Engineer: A histidine sits amid a stretch of largely nonpolar strands on our target, holo-[acyl-carrier-protein] synthase from Gammaproteobacteria.

The target sequence is: MIGLGTDIIKTSRIEAALSRHGDRFVHRILSAGERVRYRPGDVHFLAKSFAAKEAVAKALGTGFREGIGWRHIIIERDTLGAPVVRLEGAAAKRLIKIGGKRVLLSIADEYDCALAHAAVV

The starting minibinder, 66 residues long, is: SRLRRRFVRHFMRLIEQIGGVEPVVAYFAAHPELRPPAANHHAVVREAERRGQRSSDETRRKLAAF

Modelled complex:
């Protein structure tokens, strides 16, 4: 295990961001492929995505620095519904640089927050 | 608290994906700068061991040093 990251985000913060910025916030956080699964106003979907990407960026050791952006970290689901991480651009390069093979992810969805844990292995 | 219990439960799901607690203990031993924000992560490791996750004698010694 090479890296570890955790994030917790309140859904009220996601609601505030949507109220203030609208679709600009959504497009900042989600890639085009991820937006296919987003329904407008789905605060819990956004909170989970936000927490997951924050946790992954922390596990890479950089956060959203060194050219690593939100849309470089793509949260997908396998056939059993489990989260799978795909990295692109600067995030994929960072994974290779630190000698990582893949990113493991666990996401919690609560009525008032989302929580994610990520590990680079 | 409710949030701490959720934190622990979902971290244990990550431990299952990793394959055990030993890589996590080794990571904290190698990264002592994470201790204050990582207090919950160390509690997760100890809770996983209490719930029947086995670890090597070396891993238990490292955990006890926390």
């Amino acid at each position: 295990m090479i890296g570890l990251g955790t994030d917790i985000i309140k859904t009220s913060r996601i609601e505030a961001a949507l109220s203030r910025h609208g679709d600009r916030f959504v497009h900042r956080i989600l890639s085009a492929g991820e937006r296919v699964r987003y329904r407008p106003g789905d605060v819990h979907f956004l909170a989970k995505s936000f927490a997951a990407k924050e946790a992954v960026a922390k596990a890479l050791g950089t956060g959203f620095r060194e050219g690593i952006g939100w849309r470089h970290i793509i949260i997908e689901r396998d056939t059993l519904g489990a989260p799978v991480v795909r990295l692109e651009g600067a995030a994929a390069k960072r994974l290779i640089k630190i000698g990582g093979k893949r990113v493991l992810l666990s996401i919690a969805d609560e009525y008032d927050c989302a929580l994610a844990h990520a590990a680079v292995v | 608290s409710r949030l701490r219990r959720r934190f622990v439960r979902h971290f244990m799901r990550l431990i299952e994906q990793i394959g055990g607690v030993e890589p996590v203990v080794a990571y904290f031993a190698a990264h002592p700068e994470l201790r204050p924000p990582a207090a919950n992560h160390h509690a997760v490791v100890r809770e996983a061991e209490r719930r029947g996750q086995r670890s090597s004698d070396e891993t238990r010694r490292k955990l006890a040093a926390f």

Analyst: That is target His117, which lies against the binder's first helix. All structures and binding changes here are computed predictions, with no laboratory measurement behind them. Each round edits the incumbent, the best design so far, and is compared with it.

Engineer: What does Leu14→Ala do in the binder's first helix?

Analyst: Predicted binding is reduced. Leu14 rests against target Leu104, Leu105, His117, Ala118 and Ala119, and with alanine the binder cannot be placed reliably. A methyl group is probably too small for this patch.

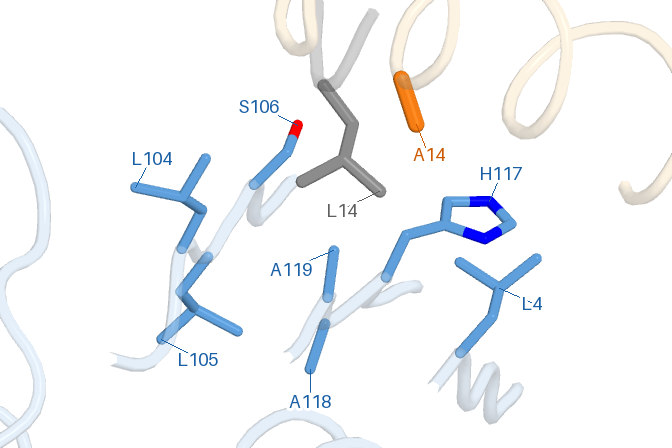
Leu14→Ala, with the old side chain gray, the new one orange, and target residues including Leu104, His117 and Ala119 blue. Only one of the repeated predictions is pictured each time, with dashes for its possible hydrogen bonds; the description keeps to bonds found in a majority of the models.

Engineer: And Tyr27→Leu, in the second helix?

Analyst: The modelled interface deteriorates. Tyr27 lies across target Met1, Ile2, Gly3 and Leu4, while the leucine variant has no dependable placement. A broad ring may cover the backbone around a glycine better than a branched chain can.

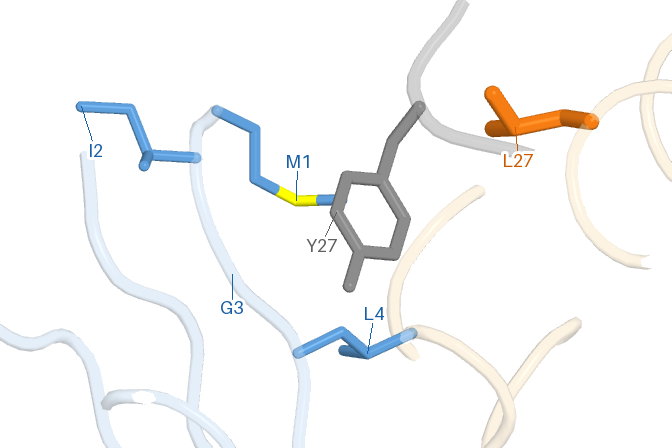
Tyr27→Leu, overlaid on the earlier design's pose, beside target Met1 through Leu4.

Engineer: How does Arg2→Trp fare, at the start of the first helix?

Analyst: Computed binding goes down. Arg2 forms salt bridges with target Glu110 and Asp112, which neutral tryptophan cannot do. Losing that charge may be why the binder's position becomes uncertain.

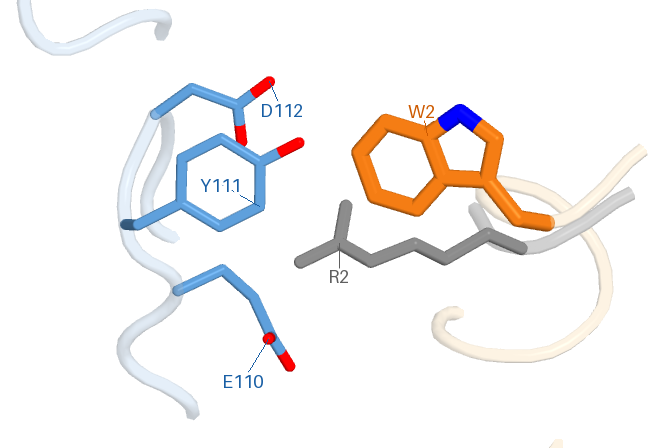
Arg2→Trp near target Glu110, Tyr111 and Asp112.

Engineer: What about Val24→Glu, in the second helix?

Analyst: Predicted binding is weaker. Valine touches target Met1, and glutamate yields no convincing complex. A charge is plausibly unwelcome beside that nonpolar side chain.

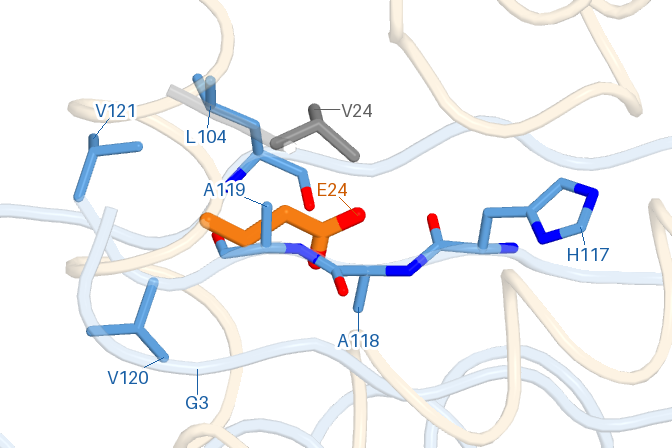
Val24→Glu, overlaid on the earlier design's pose, with target Gly3, Leu104 and His117 through Val121.

Engineer: And Tyr27→Glu?

Analyst: Computed binding drops. Tyrosine's contacts along the start of the target chain give way to an uncertain arrangement. Since nonpolar leucine also falls short, the missing ring may matter more than the added charge.

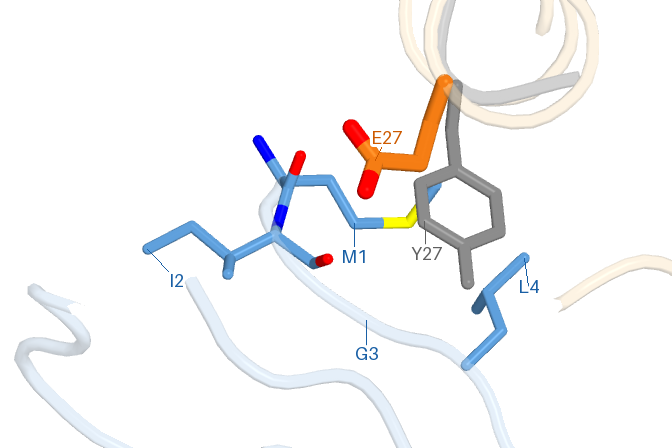
Tyr27→Glu beside target Met1, Ile2, Gly3 and Leu4.

Engineer: What comes of Val24→Ile?

Analyst: It reduces predicted binding. Isoleucine keeps the chemistry that valine offers target Met1, yet the binder finds no clear position. Space may be tight, though the contacts do not establish that.

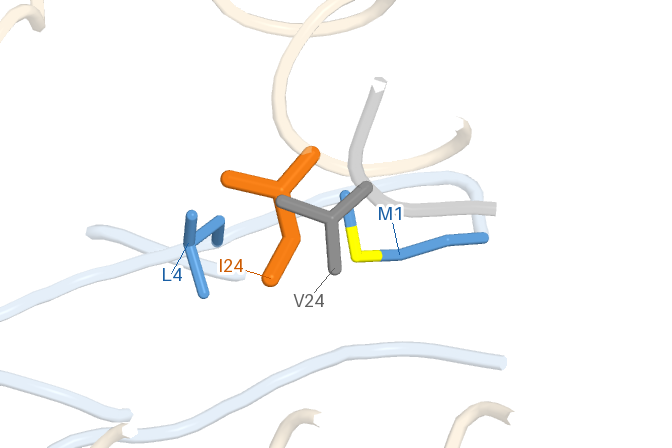
Val24→Ile near target Met1 and Leu4.

Engineer: Back in the first helix, what does His10→Tyr do?

Analyst: The modelled interface gets worse. His10 makes a backbone hydrogen bond with target Ser106 and leans on Ala108, whereas tyrosine's contacts cannot be assigned with confidence. Its longer ring may fit poorly against the strand.

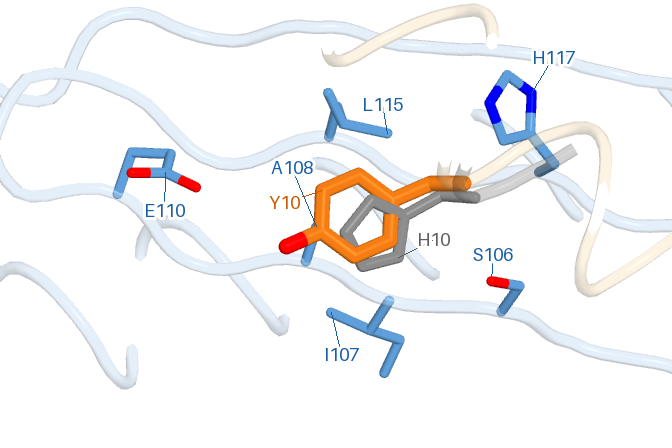
His10→Tyr with target Ser106, Ile107, Ala108 and His117.

Engineer: And Leu14→Gln?

Analyst: Predicted binding weakens. Leucine's packing around target His117 and Ala119 is replaced by no trustworthy arrangement. Burying an amide without hydrogen-bond partners is costly, which could explain it.

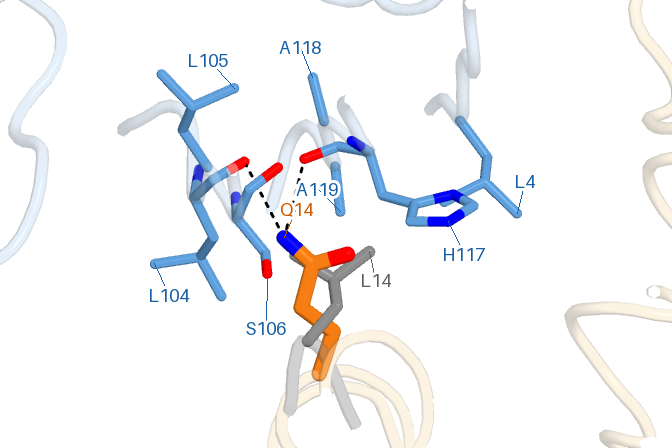
Leu14→Gln among target Leu104, Leu105, His117 and Ala119.

Engineer: How does the round with Arg2→Trp/Val24→Leu/Tyr27→Thr go?

Analyst: Computed binding goes down. The edits replace side chains that meet target Glu110, Asp112 and Met1 through Leu4, and the resulting complex is uncertain. Arg2→Trp is unfavorable alone, but the blame here cannot be divided.

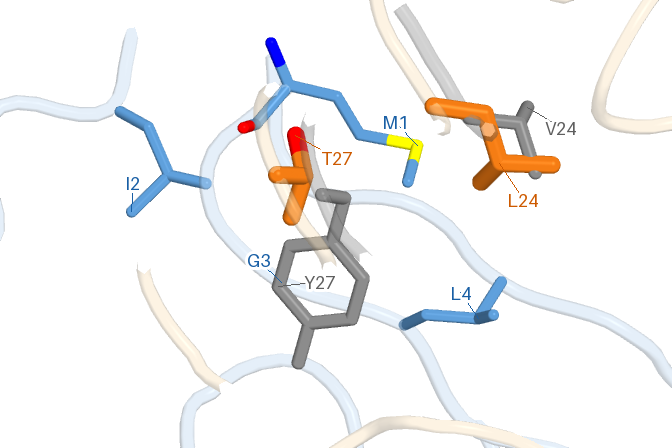
Val24→Leu/Tyr27→Thr, overlaid on the earlier design's pose, beside target Met1 through Leu4.

Engineer: What about Leu14→Val?

Analyst: Predicted binding is essentially unchanged, so the start remains the incumbent. Valine keeps only target His117, and binder Phe11, Gln17 and Ile18 lose contacts too. Possibly in compensation, binder Leu3 reaches target Cys113, binder Phe7 meets target Ile8, and binder Arg6 hydrogen-bonds to the backbone of target Asp109.

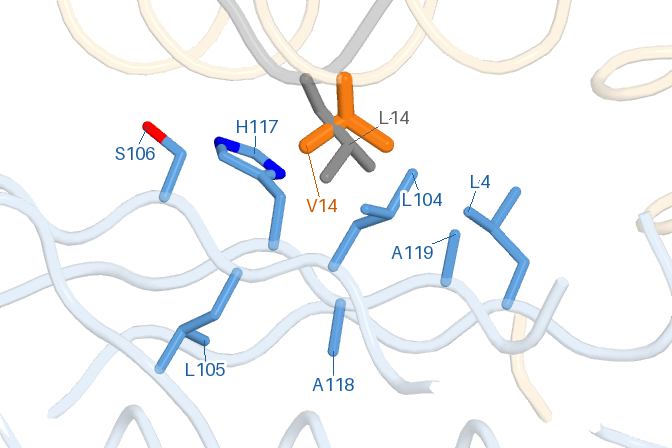
Leu14→Val with target Leu104, His117 and Ala119.

Engineer: And Leu14→Thr?

Analyst: The modelled interface deteriorates. Where leucine sits against the strands around target His117, threonine leaves the binder's placement in doubt. It is shaped like valine but carries a hydroxyl, which suggests that polarity is the problem.

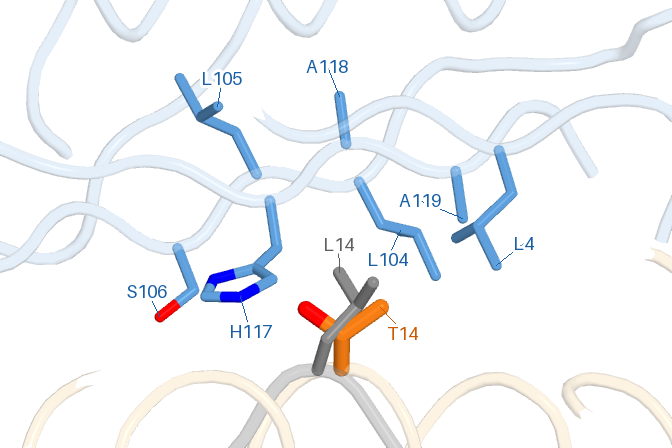
Leu14→Thr near target Leu105, Ser106 and His117.

Engineer: What does Phe11→Met do, in the same helix?

Analyst: Predicted binding is greatly improved, and this becomes the incumbent. Methionine keeps phenylalanine's packing and backbone hydrogen bond with target His117, while its contact with target Leu4 is less evident. Binder Val24 shifts from target Met1 to Leu4, binder Ile18 picks up Met1, and binder Arg2 rests on target Glu110. Binder Gln17 loses its bond to target Leu105, and binder Tyr27 leaves target Ile2. A slimmer, flexible side chain may let both helices settle better.

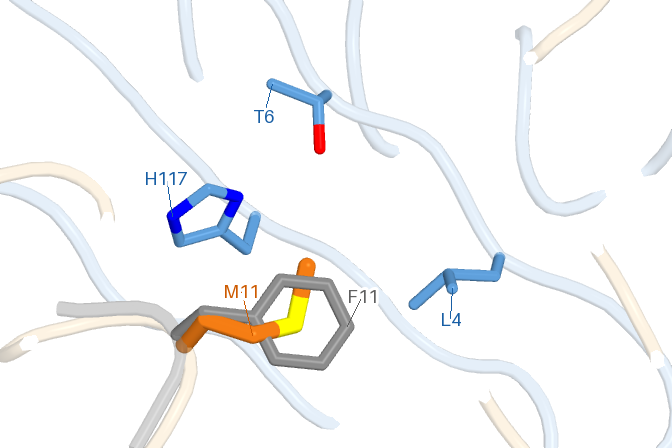
Phe11→Met with target Leu4, Thr6 and His117.

Engineer: With Met11 carried forward, what about Arg13→Lys?

Analyst: Computed binding stays about level, and the edit is not kept. Either side chain only grazes target Ser106 from the first helix, and the charge is conserved. Binder Phe7 gains contact with target Leu115, to no clear benefit.

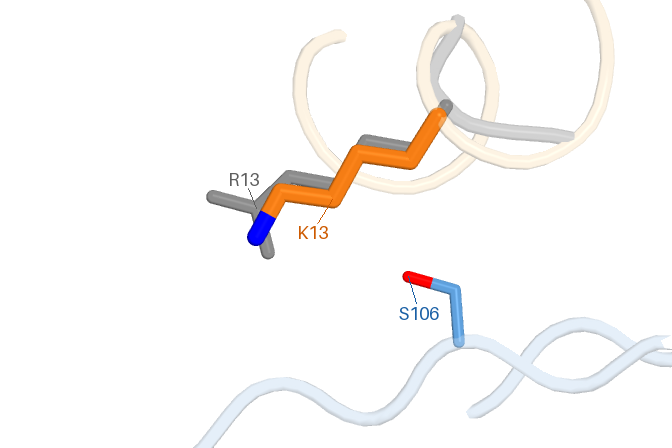
Arg13→Lys beside target Ser106.

Engineer: And Phe28→Tyr, in the second helix?

Analyst: Predicted binding is stronger, so Tyr28 joins the incumbent. Both rings lie against target Leu4, and binder Phe7 gains target Leu115. That contact also appears with Arg13→Lys, so the contacts leave this gain unexplained.

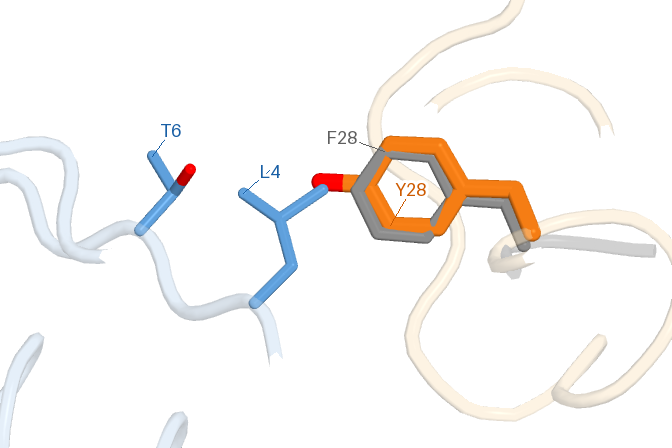
Phe28→Tyr near target Leu4 and Thr6.

Engineer: How does Pro23→Leu fare, earlier in that helix?

Analyst: Computed binding falls, and the incumbent stands. Proline nestles against target Met1, which leucine hardly reaches. Binder Leu3 gains target Ile8, but binder Phe7 and His10 lose target Leu115 and Ile107 respectively, suggesting a shift that spreads to the first helix.

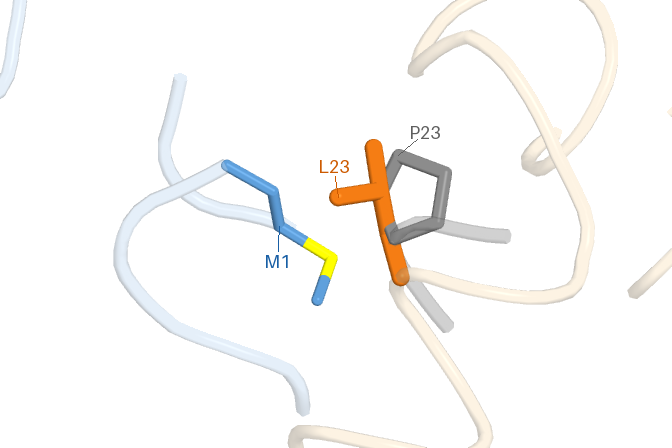
Pro23→Leu beside target Met1.

Engineer: What about Gln17→Ala/Pro23→Leu/Ser55→Val?

Analyst: The modelled interface improves, and all three edits are kept. In the first helix, Gln17 lies against target Leu104, while alanine only brushes it and Val121. Binder Leu23 again skims target Met1, and loop position 55 has no lasting target contact either way.

Elsewhere, target Thr6 gains a hydrogen bond from binder Tyr28 and packing from binder Pro36, and binder Leu3 meets target Ile8. Binder Met11 gives up its remaining contact with target Leu4, and binder Leu14 leaves target Leu104 and Leu105. Since Pro23→Leu alone is unfavorable, one or both companions presumably help, but neither is isolated.

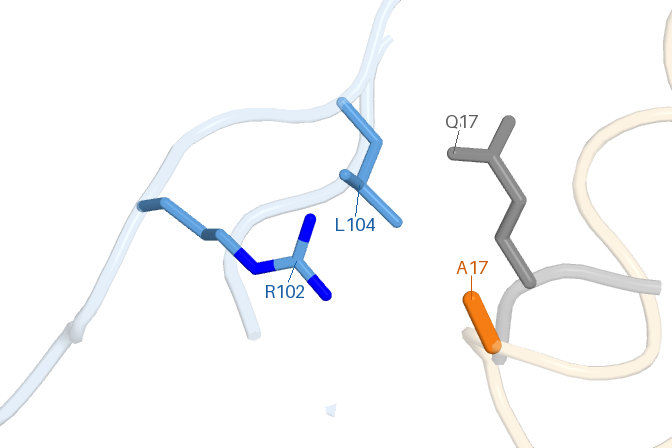
Gln17→Ala with target Arg102 and Leu104.

Engineer: Which design is best overall?

Analyst: The one carrying Phe11→Met/Gln17→Ala/Pro23→Leu/Phe28→Tyr/Ser55→Val, whose predicted binding is far stronger than the start's.

Its sequence is: SRLRRRFVRHMMRLIEAIGGVELVVAYYAAHPELRPPAANHHAVVREAERRGQRVSDETRRKLAAF

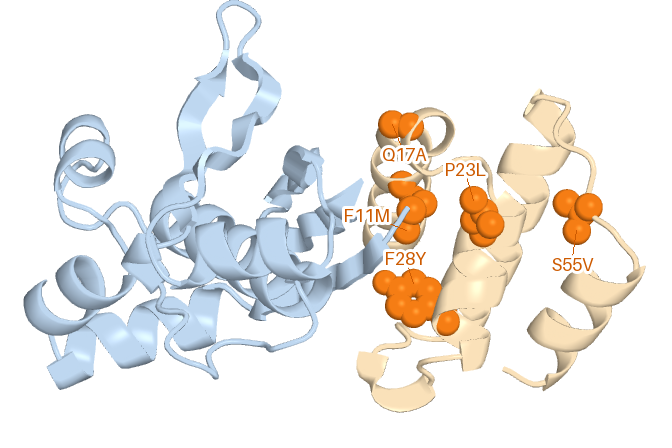
The whole final complex, with the target pale blue, the binder pale orange, and side chains that differ from the start as orange spheres.

Engineer: So what does this target want from a binder?

Analyst: The predictions favor a nonpolar helix face over the strands, with binder Phe7, Met11 and Leu14 gathered around target His117. Flexible methionine does much better than phenylalanine at 11. Position 14 accepts leucine or valine, but disfavors tiny alanine and polar glutamine or threonine.

Along that helix, they favor histidine at 10, hydrogen-bonding to target Ser106 and the Ile107 backbone, and arginines at 2 and 6 beside target Glu110, with Arg6 supplying the final salt bridge. On the second helix, they favor compact Val24 against target Leu4, aromatic Tyr27 over target Met1, Gly3 and Leu4, and Tyr28, which both covers Leu4 and hydrogen-bonds to target Thr6.

They argue against tryptophan at 2, tyrosine at 10, extra bulk or negative charge at 24, losing the ring at 27, and leucine at 23 without its accompanying edits.